# Designing a minibinder against Acb1

The target is the anti-CBASS protein Acb1 from Yersinia phage phiR1-RT.

Target sequence: MLTFDEAAEGLYVAAKYSELTLDAIEMLQRELKVPNPVPREKIHSTICYSRVMVPYSVASGSFEVATSGHLEVWNHGSSPLLVLVLDSDYLRCRHQYARAIGATHDFQDYTPHITLSYNVGVLKYPKEKYPIRVVLDREYKEPLKLDWADDLK

Starting binder: MKYKMKGLSKEERRKEYLKAIKDFVEGRMNDIDVLVEVFETMKEAKGAFTEEEQKLLDEIYSILYEFKEDGGKGKKEVVKKVKKLLKKLIKLML

This is the structural model for those sequences.
Amino acid sequence: MLTFDEAAEGLYVAAKYSELTLDAIEMLQRELKVPNPVPREKIHSTICYSRVMVPYSVASGSFEVATSGHLEVWNHGSSPLLVLVLDSDYLRCRHQYARAIGATHDFQDYTPHITLSYNVGVLKYPKEKYPIRVVLDREYKEPLKLDWADDLK
Amino acid sequence: MKYKMKGLSKEERRKEYLKAIKDFVEGRMNDIDVLVEVFETMKEAKGAFTEEEQKLLDEIYSILYEFKEDGGKGKKEVVKKVKKLLKKLIKLML
Repeated sequence: MLTFDEAAEGLYVAAKYSELTLDAIEMLQRELKVPNPVPREKIHSTICYSRVMVPYSVASGSFEVATSGHLEVWNHGSSPLLVLVLDSDYLRCRHQYARAIGATHDFQDYTPHITLSYNVGVLKYPKEKYPIRVVLDREYKEPLKLDWADDLK
Repeated sequence: MKYKMKGLSKEERRKEYLKAIKDFVEGRMNDIDVLVEVFETMKEAKGAFTEEEQKLLDEIYSILYEFKEDGGKGKKEVVKKVKKLLKKLIKLML
């Protein structure tokens, strides 16, 4: 159970990927001529962005978490994001684990994905299933400082 | 959400959005996650903003979305950058 001091913090958890997976993502960004591509060092998948701290245990080891996905554009009204939606039961289960121990989630659903660009504009992209081997290197977690704690000053 | 948008005309929603972003700029509301919620509703209010206003909305939202996708890193710098852009947006909306 969180202490009062820890109740002012949330939790961020992300999947970080193998070098070979990052090579494949960069190749995809190049082949599609993705505008404003997310840099290699920022490629990741968010597992959990929670407004409350929970005792999440990061997974041990490196292993395959998806063999395919598909491209989508999100947030069409203002700043279209190009994402690779992953066919990953692993990531869904990890998110569900976080939720089961009390983590929050701001959106109705959780869709595991890798963001390829935060501002893609109008880009033609393939809609069909995209084969890609996605290998987890590690899970990463850290506390989040929430705005209401800053407001107490 | 702390700001009422349901049942409002386009002009009334515009005033409520303006109140929310002024509150954030002036420190009456400091919750960046509340600001994100406000911006999500502003993005869905097509036709309520000029093209110039919409470009600023897009830029601010992209900064906030990237902030959350990066795990909330650099919050003070993000807030400073967002406040600068919000001040420009307020001037356009007036």

All structures and effects on binding described here are computed predictions, not experimental measurements.

## Round 1

Editing the binder with Asp31→His, Phe67→Trp and Glu69→Gly leaves it ranking as poorly as the start. Neither version can be placed reliably on the target, so there are no contacts to compare. The starting design stays.

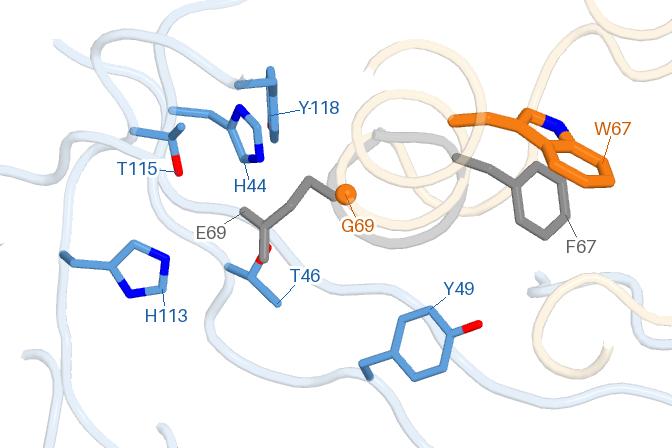
Glu69→Gly and Phe67→Trp, with old side chains in gray, new in orange, and target residues including His44, Tyr49 and Tyr118 in blue. Only one of the repeated predictions is pictured each time, with dashes for its possible hydrogen bonds; the discussion ignores those that don't recur across predictions.

## Round 2

With Glu37→Gln, Asp70→Gln and Gly71→Asp, the design again ranks level with the start. Its placement remains uncertain, and the edits are dropped.

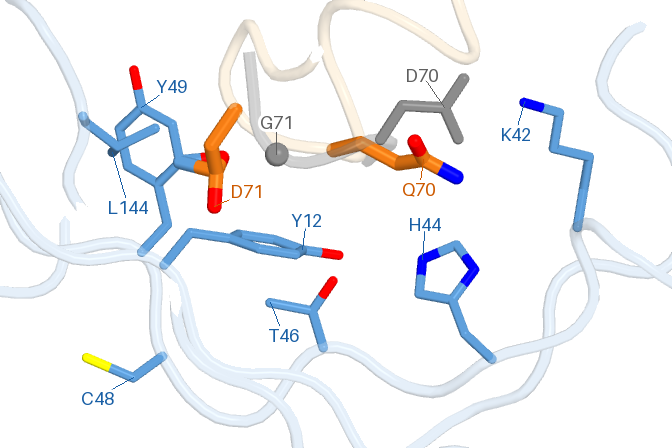
Gly71→Asp and Asp70→Gln with target Tyr12, Lys42, His44 and Tyr49.

## Round 3

Met29→Ala and Lys68→Met together are expected to enhance affinity greatly. The binder now takes a definite position. Met68, in helix 3, lies against target Tyr49 and Phe107, while loop residue Ala29 grazes target Leu152. An uncharged methionine plausibly suits those aromatic rings, though neither edit is tested alone. Both are carried forward.

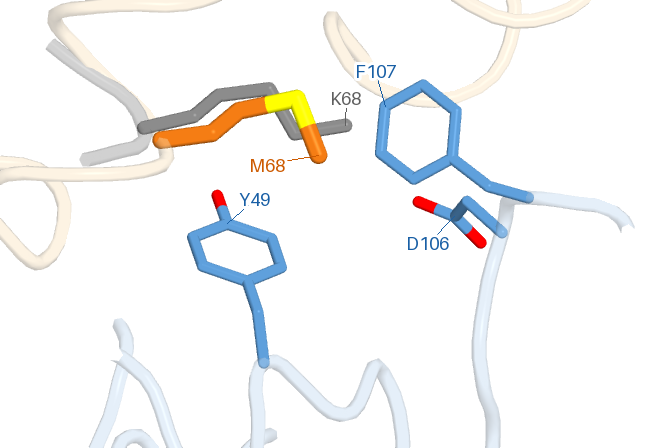
Lys68→Met with target Tyr49, Asp106 and Phe107.

## Round 4

The combination Asp33→Arg, Asp58→Ala, Gly72→Trp and Lys73→Ile ranks worse than the best design so far and is dropped. Binder Asp33 and Lys73 give up salt bridges to target Arg51 and Glu142, and Ala58 loses the hydrogen bonds to target Ser78. The binder shifts, with Arg33 beside the like-charged target Arg51. These changes may outweigh Trp72's new packing around target Tyr12 and Tyr140.

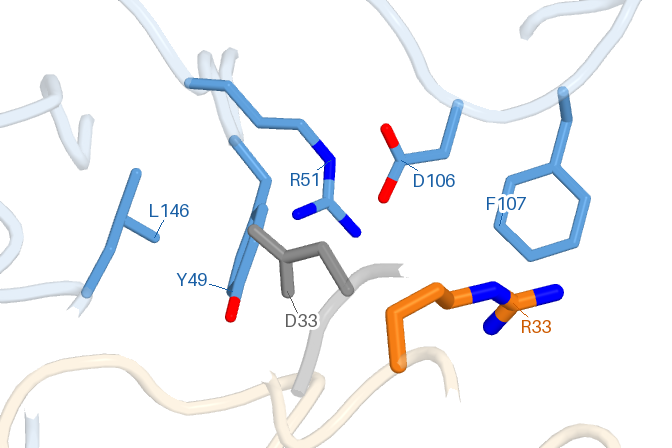
Asp33→Arg with target Tyr49, Arg51, Asp106 and Phe107.

## Round 5

After Lys43→Leu, Lys55→Thr, Ser62→Asn and Glu66→Tyr, predicted affinity probably falls. The first two edits remove hydrogen bonds to target Asn75 and Ser78. Binder Tyr66 settles against target Leu81 and Tyr118, but its neighbor Tyr65 loses those same partners, so one ring may merely displace another. Nothing is kept.

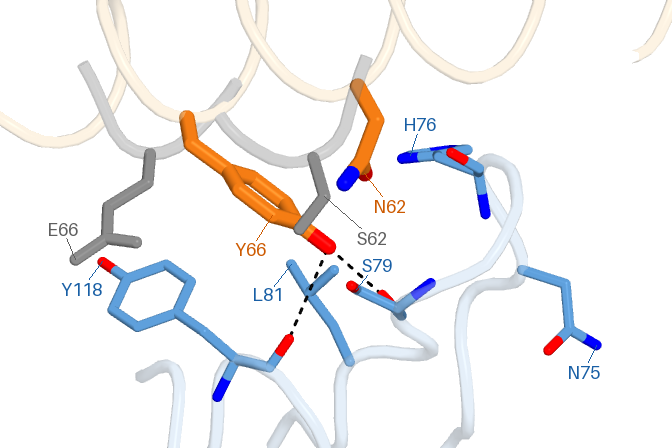
Glu66→Tyr and Ser62→Asn with target His76, Ser79, Leu81 and Tyr118.

## Round 6

The design with Ile32→Val and Glu66→Phe is expected to be a much weaker binder and is set aside. Beforehand, binder Ile32 rests on target Trp148 and Glu66 on target Tyr118. Afterward, no reliable placement remains, so contacts cannot show which edit is responsible.

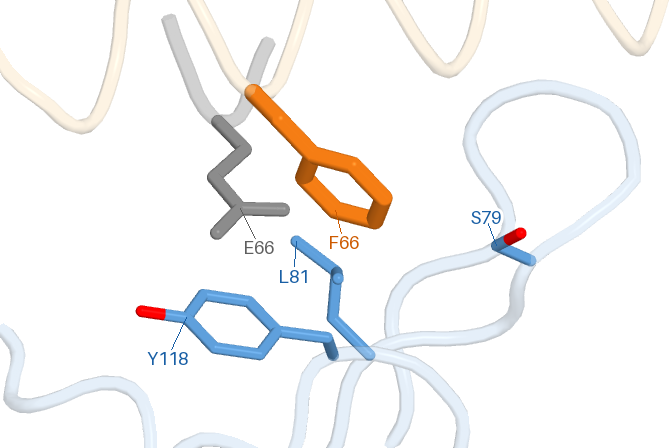
Glu66→Phe with target Ser79, Leu81 and Tyr118.

## Round 7

Arg13→Phe and Met68→Arg leave predicted affinity about unchanged and are not adopted. Binder position 13 makes no lasting contact either way. Although the binder shifts, Arg68 still lies against target Tyr49 and Phe107. This suggests that the rings accept more than one kind of long side chain, and that removing a charge is not the whole explanation for round 3.

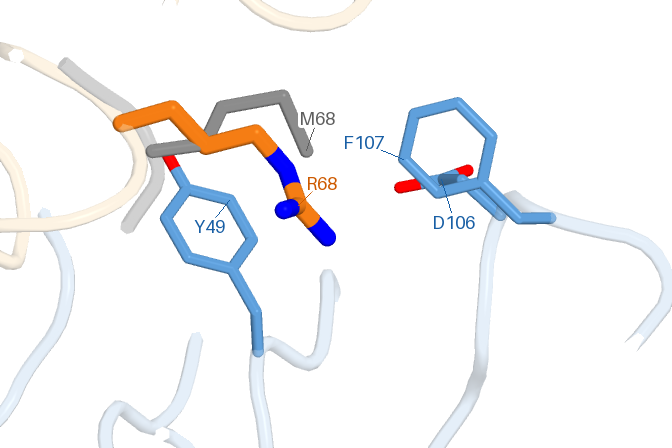
Met68→Arg with target Tyr49, Asp106 and Phe107.

## Round 8

Carrying Asn30→Trp, Lys43→Tyr, Asp58→Tyr and Tyr65→Met, the design scores far below the best design so far and is discarded. The three polar residues it replaces hydrogen-bond to target Asp147, Asn75 and Ser78, while binder Tyr65 nestles among target Leu81, Phe107 and Tyr118. The edited binder has no dependable placement, perhaps because so many anchors change at once.

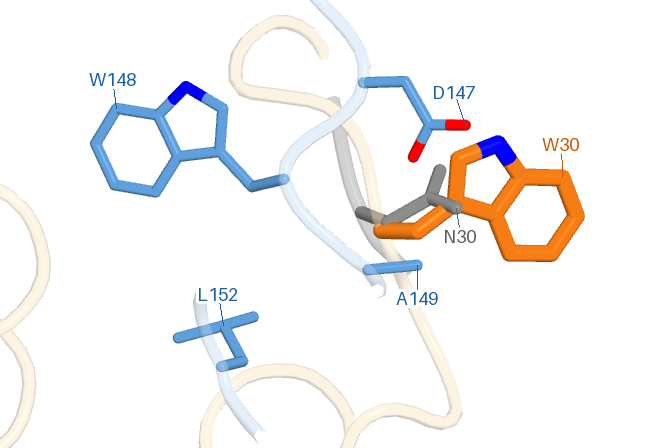
Asn30→Trp with target Asp147, Trp148, Ala149 and Leu152.

## Round 9

With Glu40→Phe, Glu44→Asp and Ser62→Asn, predicted affinity rises sharply. Binder Phe40 keeps the contact with target Phe107, now pairing two aromatic rings. Asn62 hydrogen-bonds to the target backbone at both Ser79 and Tyr118, where serine reaches only Tyr118. Position 44 makes no lasting contact, while binder Asp31 newly engages target Tyr49. No single edit can take the credit, and all three are carried forward.

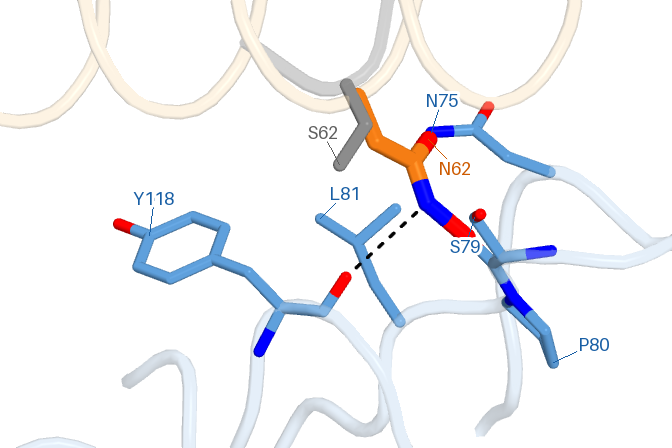
Ser62→Asn with target Ser79, Leu81 and Tyr118.

## Round 10

Ala29→Ile, Asn30→Asp, Phe40→Gln and Asn62→Ser are expected to reduce affinity greatly and are dropped. Binder residue 30 leaves target Leu146 for Trp148 and Asp151, where like charges may repel. The binder shifts, and its Asp31 and Ile32 lose target Tyr49. Gln40 only brushes target Phe107, and Ser62 lacks the bond to target Ser79.

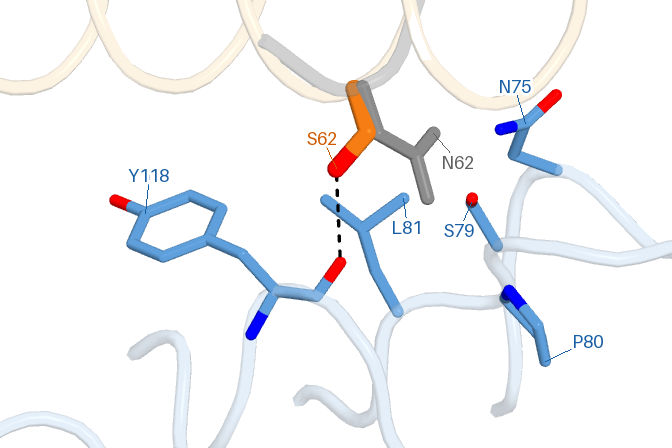
Asn62→Ser with target Ser79, Leu81 and Tyr118.

## Round 11

The pair Asn30→Asp and Lys46→Arg ranks far worse and is not kept. Binder position 46 has no stable contact before or after. Asp30 again leaves target Leu146, this time approaching the negative Asp147, and binder Asp31 and Ile32 again lose target Tyr49. The new acid is the likelier cause.

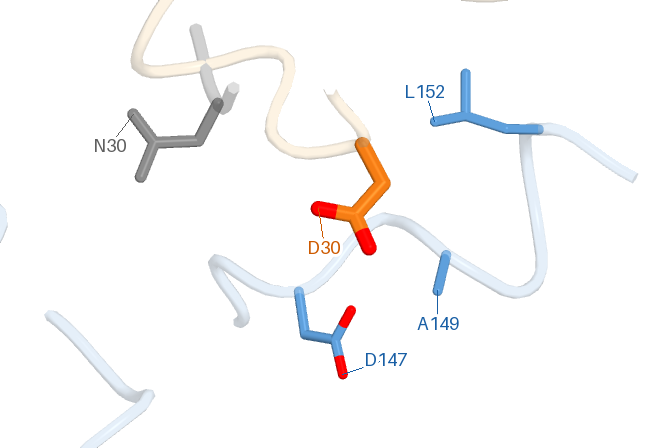
Asn30→Asp with target Asp147, Ala149 and Leu152, the old binder overlaid on the new pose.

## Round 12

Combining Asn30→Asp and Lys46→Arg with Glu59→Lys also scores far below the best design so far, which stays unchanged. Binder Lys59 skims target Ser78 and Ser79, Arg46 hydrogen-bonds to target Asn75, and Asp30 moves to target Trp148. These contacts apparently cannot compensate as binder Asp31 and Ile32 once more release target Tyr49.

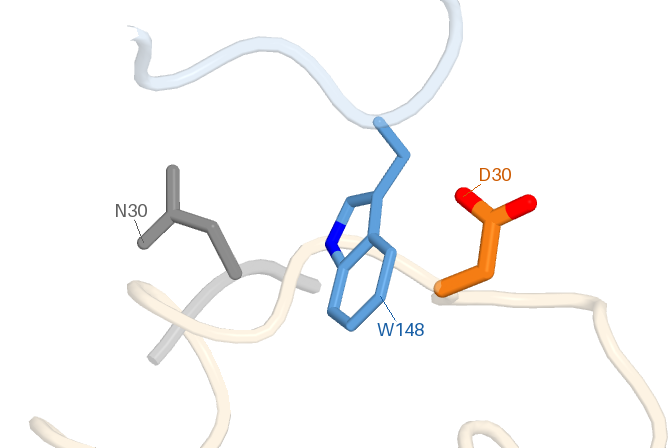
Asn30→Asp with target Trp148, the old binder overlaid on the new pose.

## Round 13

The design with Phe40→Gln, Lys46→Arg, Asn62→Ser and Lys91→Ile is expected to be a stronger binder, and all four edits are carried forward. Binder Gln40 still rests on target Phe107. Ser62 gives up target Ser79 but both hydrogen-bonds to and leans on Tyr118. Positions 46 and 91 make no lasting contact.

Elsewhere, binder Glu69 gains a hydrogen bond to target Thr115, and Asp58 meets target Ser79. The edited residues' own contacts do not clearly explain the gain. However, three of these edits accompany Asp30 in rounds 10 to 12, which strengthens the suspicion against that aspartate.

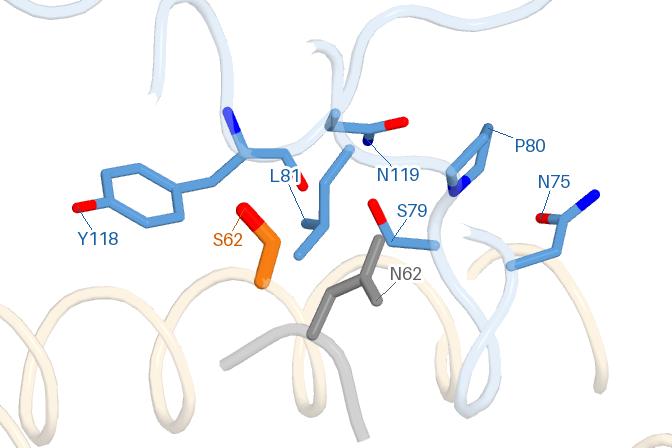
Asn62→Ser with target Ser79, Tyr118 and Asn119.

## Round 14

Following Asp31→Tyr, Gln40→Lys and Lys43→Pro, predicted affinity falls, and the edits are dropped. Binder Tyr31 retains target Tyr49 and adds Trp148, but Lys40 loses target Phe107 and Asn30 loses target Leu146. Pro43 reaches target His76 and Gly77, yet proline lacks a backbone hydrogen-bond donor and may distort helix 2.

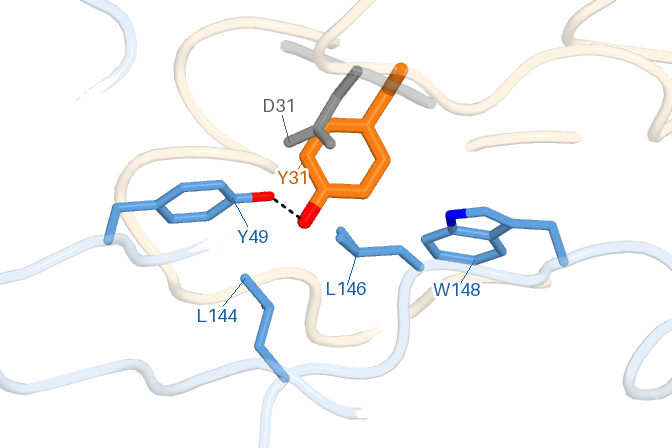
Asp31→Tyr with target Tyr49, Leu146 and Trp148.

## Round 15

Val25→Leu, Ile32→His and Asp70→Tyr rank far worse together and are discarded. Position 25 remains marginal. Binder His32 gains a hydrogen bond to target Asp106 but loses Arg51. Tyr70 touches target Lys42 and His44, yet cannot replace aspartate's salt bridge to Lys42. The lost charge pair, or the more polar side chain at 32, could account for the drop.

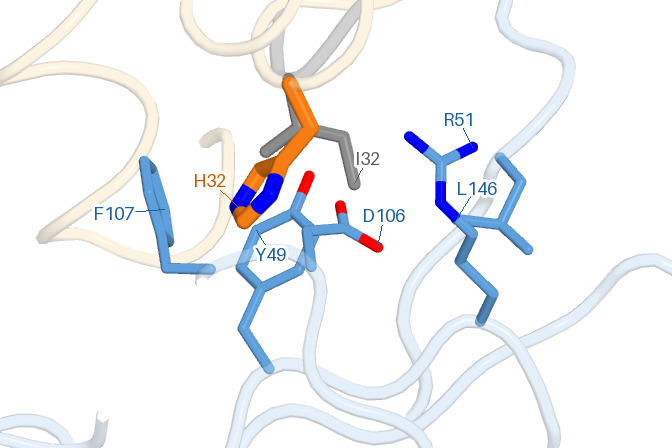
Ile32→His with target Tyr49, Arg51, Asp106 and Phe107.

## Round 16

Asn30→Asp with Ile32→Leu is expected to reduce affinity, so neither is kept. Binder Leu32 preserves isoleucine's contacts and adds target Leu146, while Asp30 forms a salt bridge with target Arg51. Repulsion therefore cannot explain every Asp30 result. What these designs share is that binder Asp31 loses target Tyr49.

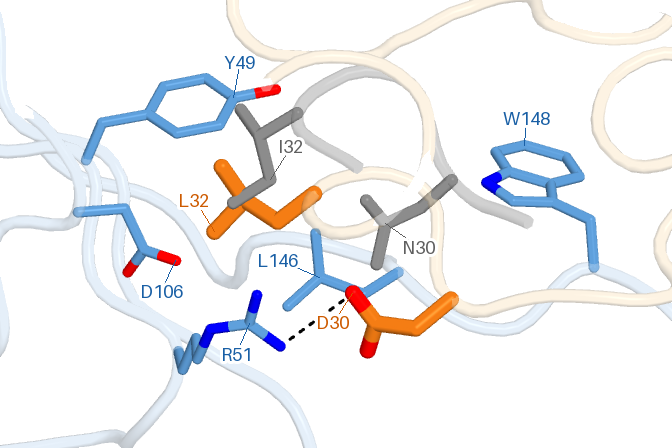
Ile32→Leu and Asn30→Asp with target Tyr49, Arg51, Asp106 and Leu146.

## Round 17

With Gln40→Thr and Lys73→His, the design scores about level with the best design so far, which is retained. Binder Thr40 only just reaches target Phe107, and His73 replaces a salt bridge to target Glu142 with a hydrogen bond. Both positions seem to allow some variation.

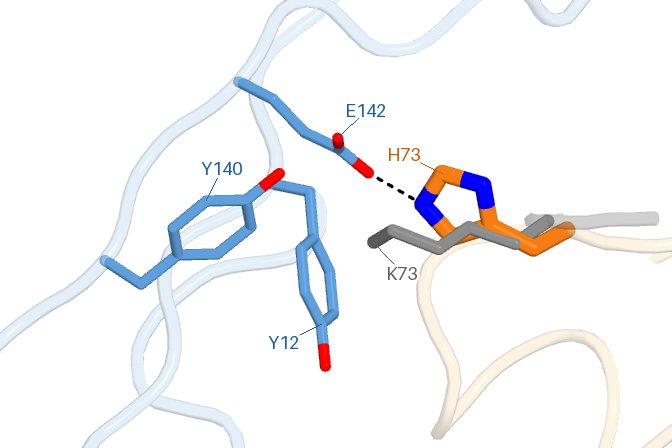
Lys73→His with target Tyr12, Tyr140 and Glu142.

## Round 18

After Val36→Trp and Ser62→Asp, predicted affinity falls steeply, and both edits are dropped. Binder Trp36 meets target Asp106 and Phe107 as valine does, but its bulk may crowd Gln40, which loses that phenylalanine. Asp62 leaves target Tyr118 for Ser78 and Ser79, while binder Asp58 loses a hydrogen bond to Ser78. The two acids may compete for one loop.

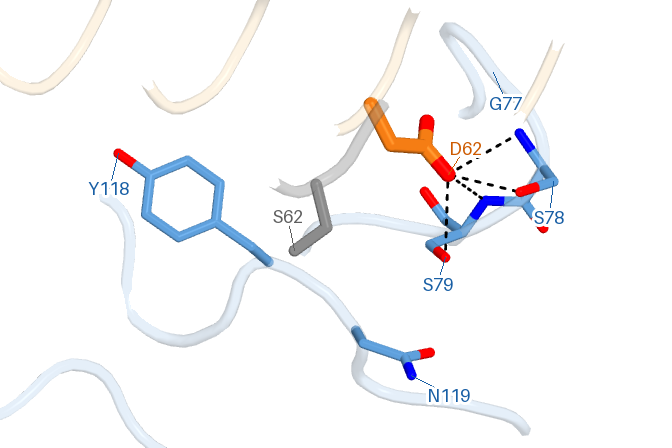
Ser62→Asp with target Gly77, Ser78, Ser79 and Tyr118.

## Round 19

Glu16→Asp, Asn30→Ser, Asp31→Tyr and Glu66→Gln are expected to give a much weaker binder and are not kept. Position 16 has no stable contact. Binder Ser30 moves from target Leu146 to Trp148, and Tyr31 leaves target Tyr49 for Leu146 and Trp148. Neutral Gln66 still touches target Tyr118 but forfeits the salt bridge to Lys42. Any of these losses may contribute.

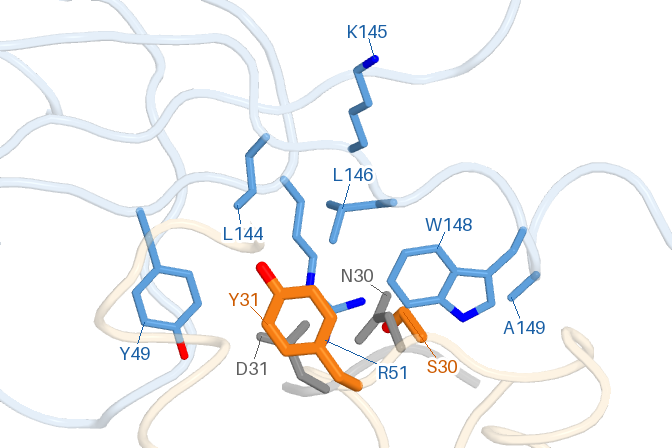
Asp31→Tyr and Asn30→Ser with target Tyr49, Leu146 and Trp148.

## What this target wants from a binder

The overall best design comes from round 13. It ranks far better than the start and has a confidently predicted interface. Its net edits are Met29→Ala, Glu40→Gln, Glu44→Asp, Lys46→Arg, Lys68→Met and Lys91→Ile.

Final binder: MKYKMKGLSKEERRKEYLKAIKDFVEGRANDIDVLVEVFQTMKDARGAFTEEEQKLLDEIYSILYEFMEDGGKGKKEVVKKVKKLLKKLIILML

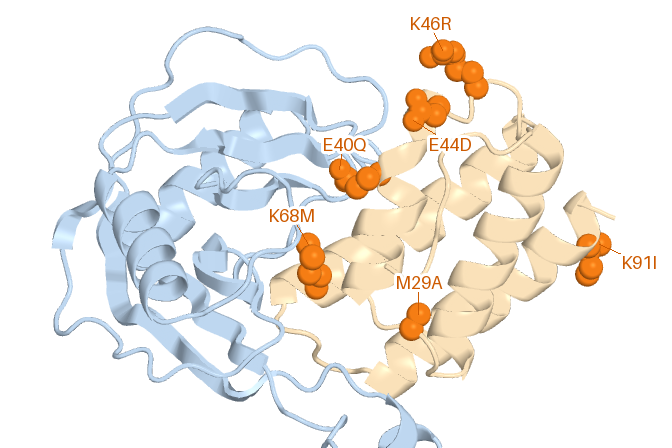
The final complex, with the target in pale blue, the binder in pale orange, and side chains that differ from the start as orange spheres.

Because edits come in groups, preferences at single positions are inferences. The predictions favor covering the target's aromatic residues. Binder Asp31, Ile32 and Met68 meet target Tyr49, while binder Val36, Gln40, Tyr65 and Met68 surround target Phe107. Binder Phe24, Phe67 and Val79 supply nonpolar surface for target Trp148. Modest aliphatic side chains appear to suit positions 32 and 36, and a long methionine or arginine fits 68. Position 40 accepts glutamine, phenylalanine or threonine.

Around this core, the predictions favor complementary charges: binder Asp33 with target Arg51, Glu66 and Asp70 with target Lys42, and Lys73 with target Glu142. They also favor hydrogen bonds from binder Asp58 to target Ser78, from a neutral serine or asparagine at 62 to the backbone of target Tyr118, and from Glu69 to target His113, Thr115 and Tyr118.

They disfavor designs with aspartate at binder position 30 or 62, arginine at 33, proline at 43, or aromatic replacements at 36, 66 or 70. New contacts are seldom predicted to help when they cost existing ones, especially the hold of binder Asp31 on target Tyr49.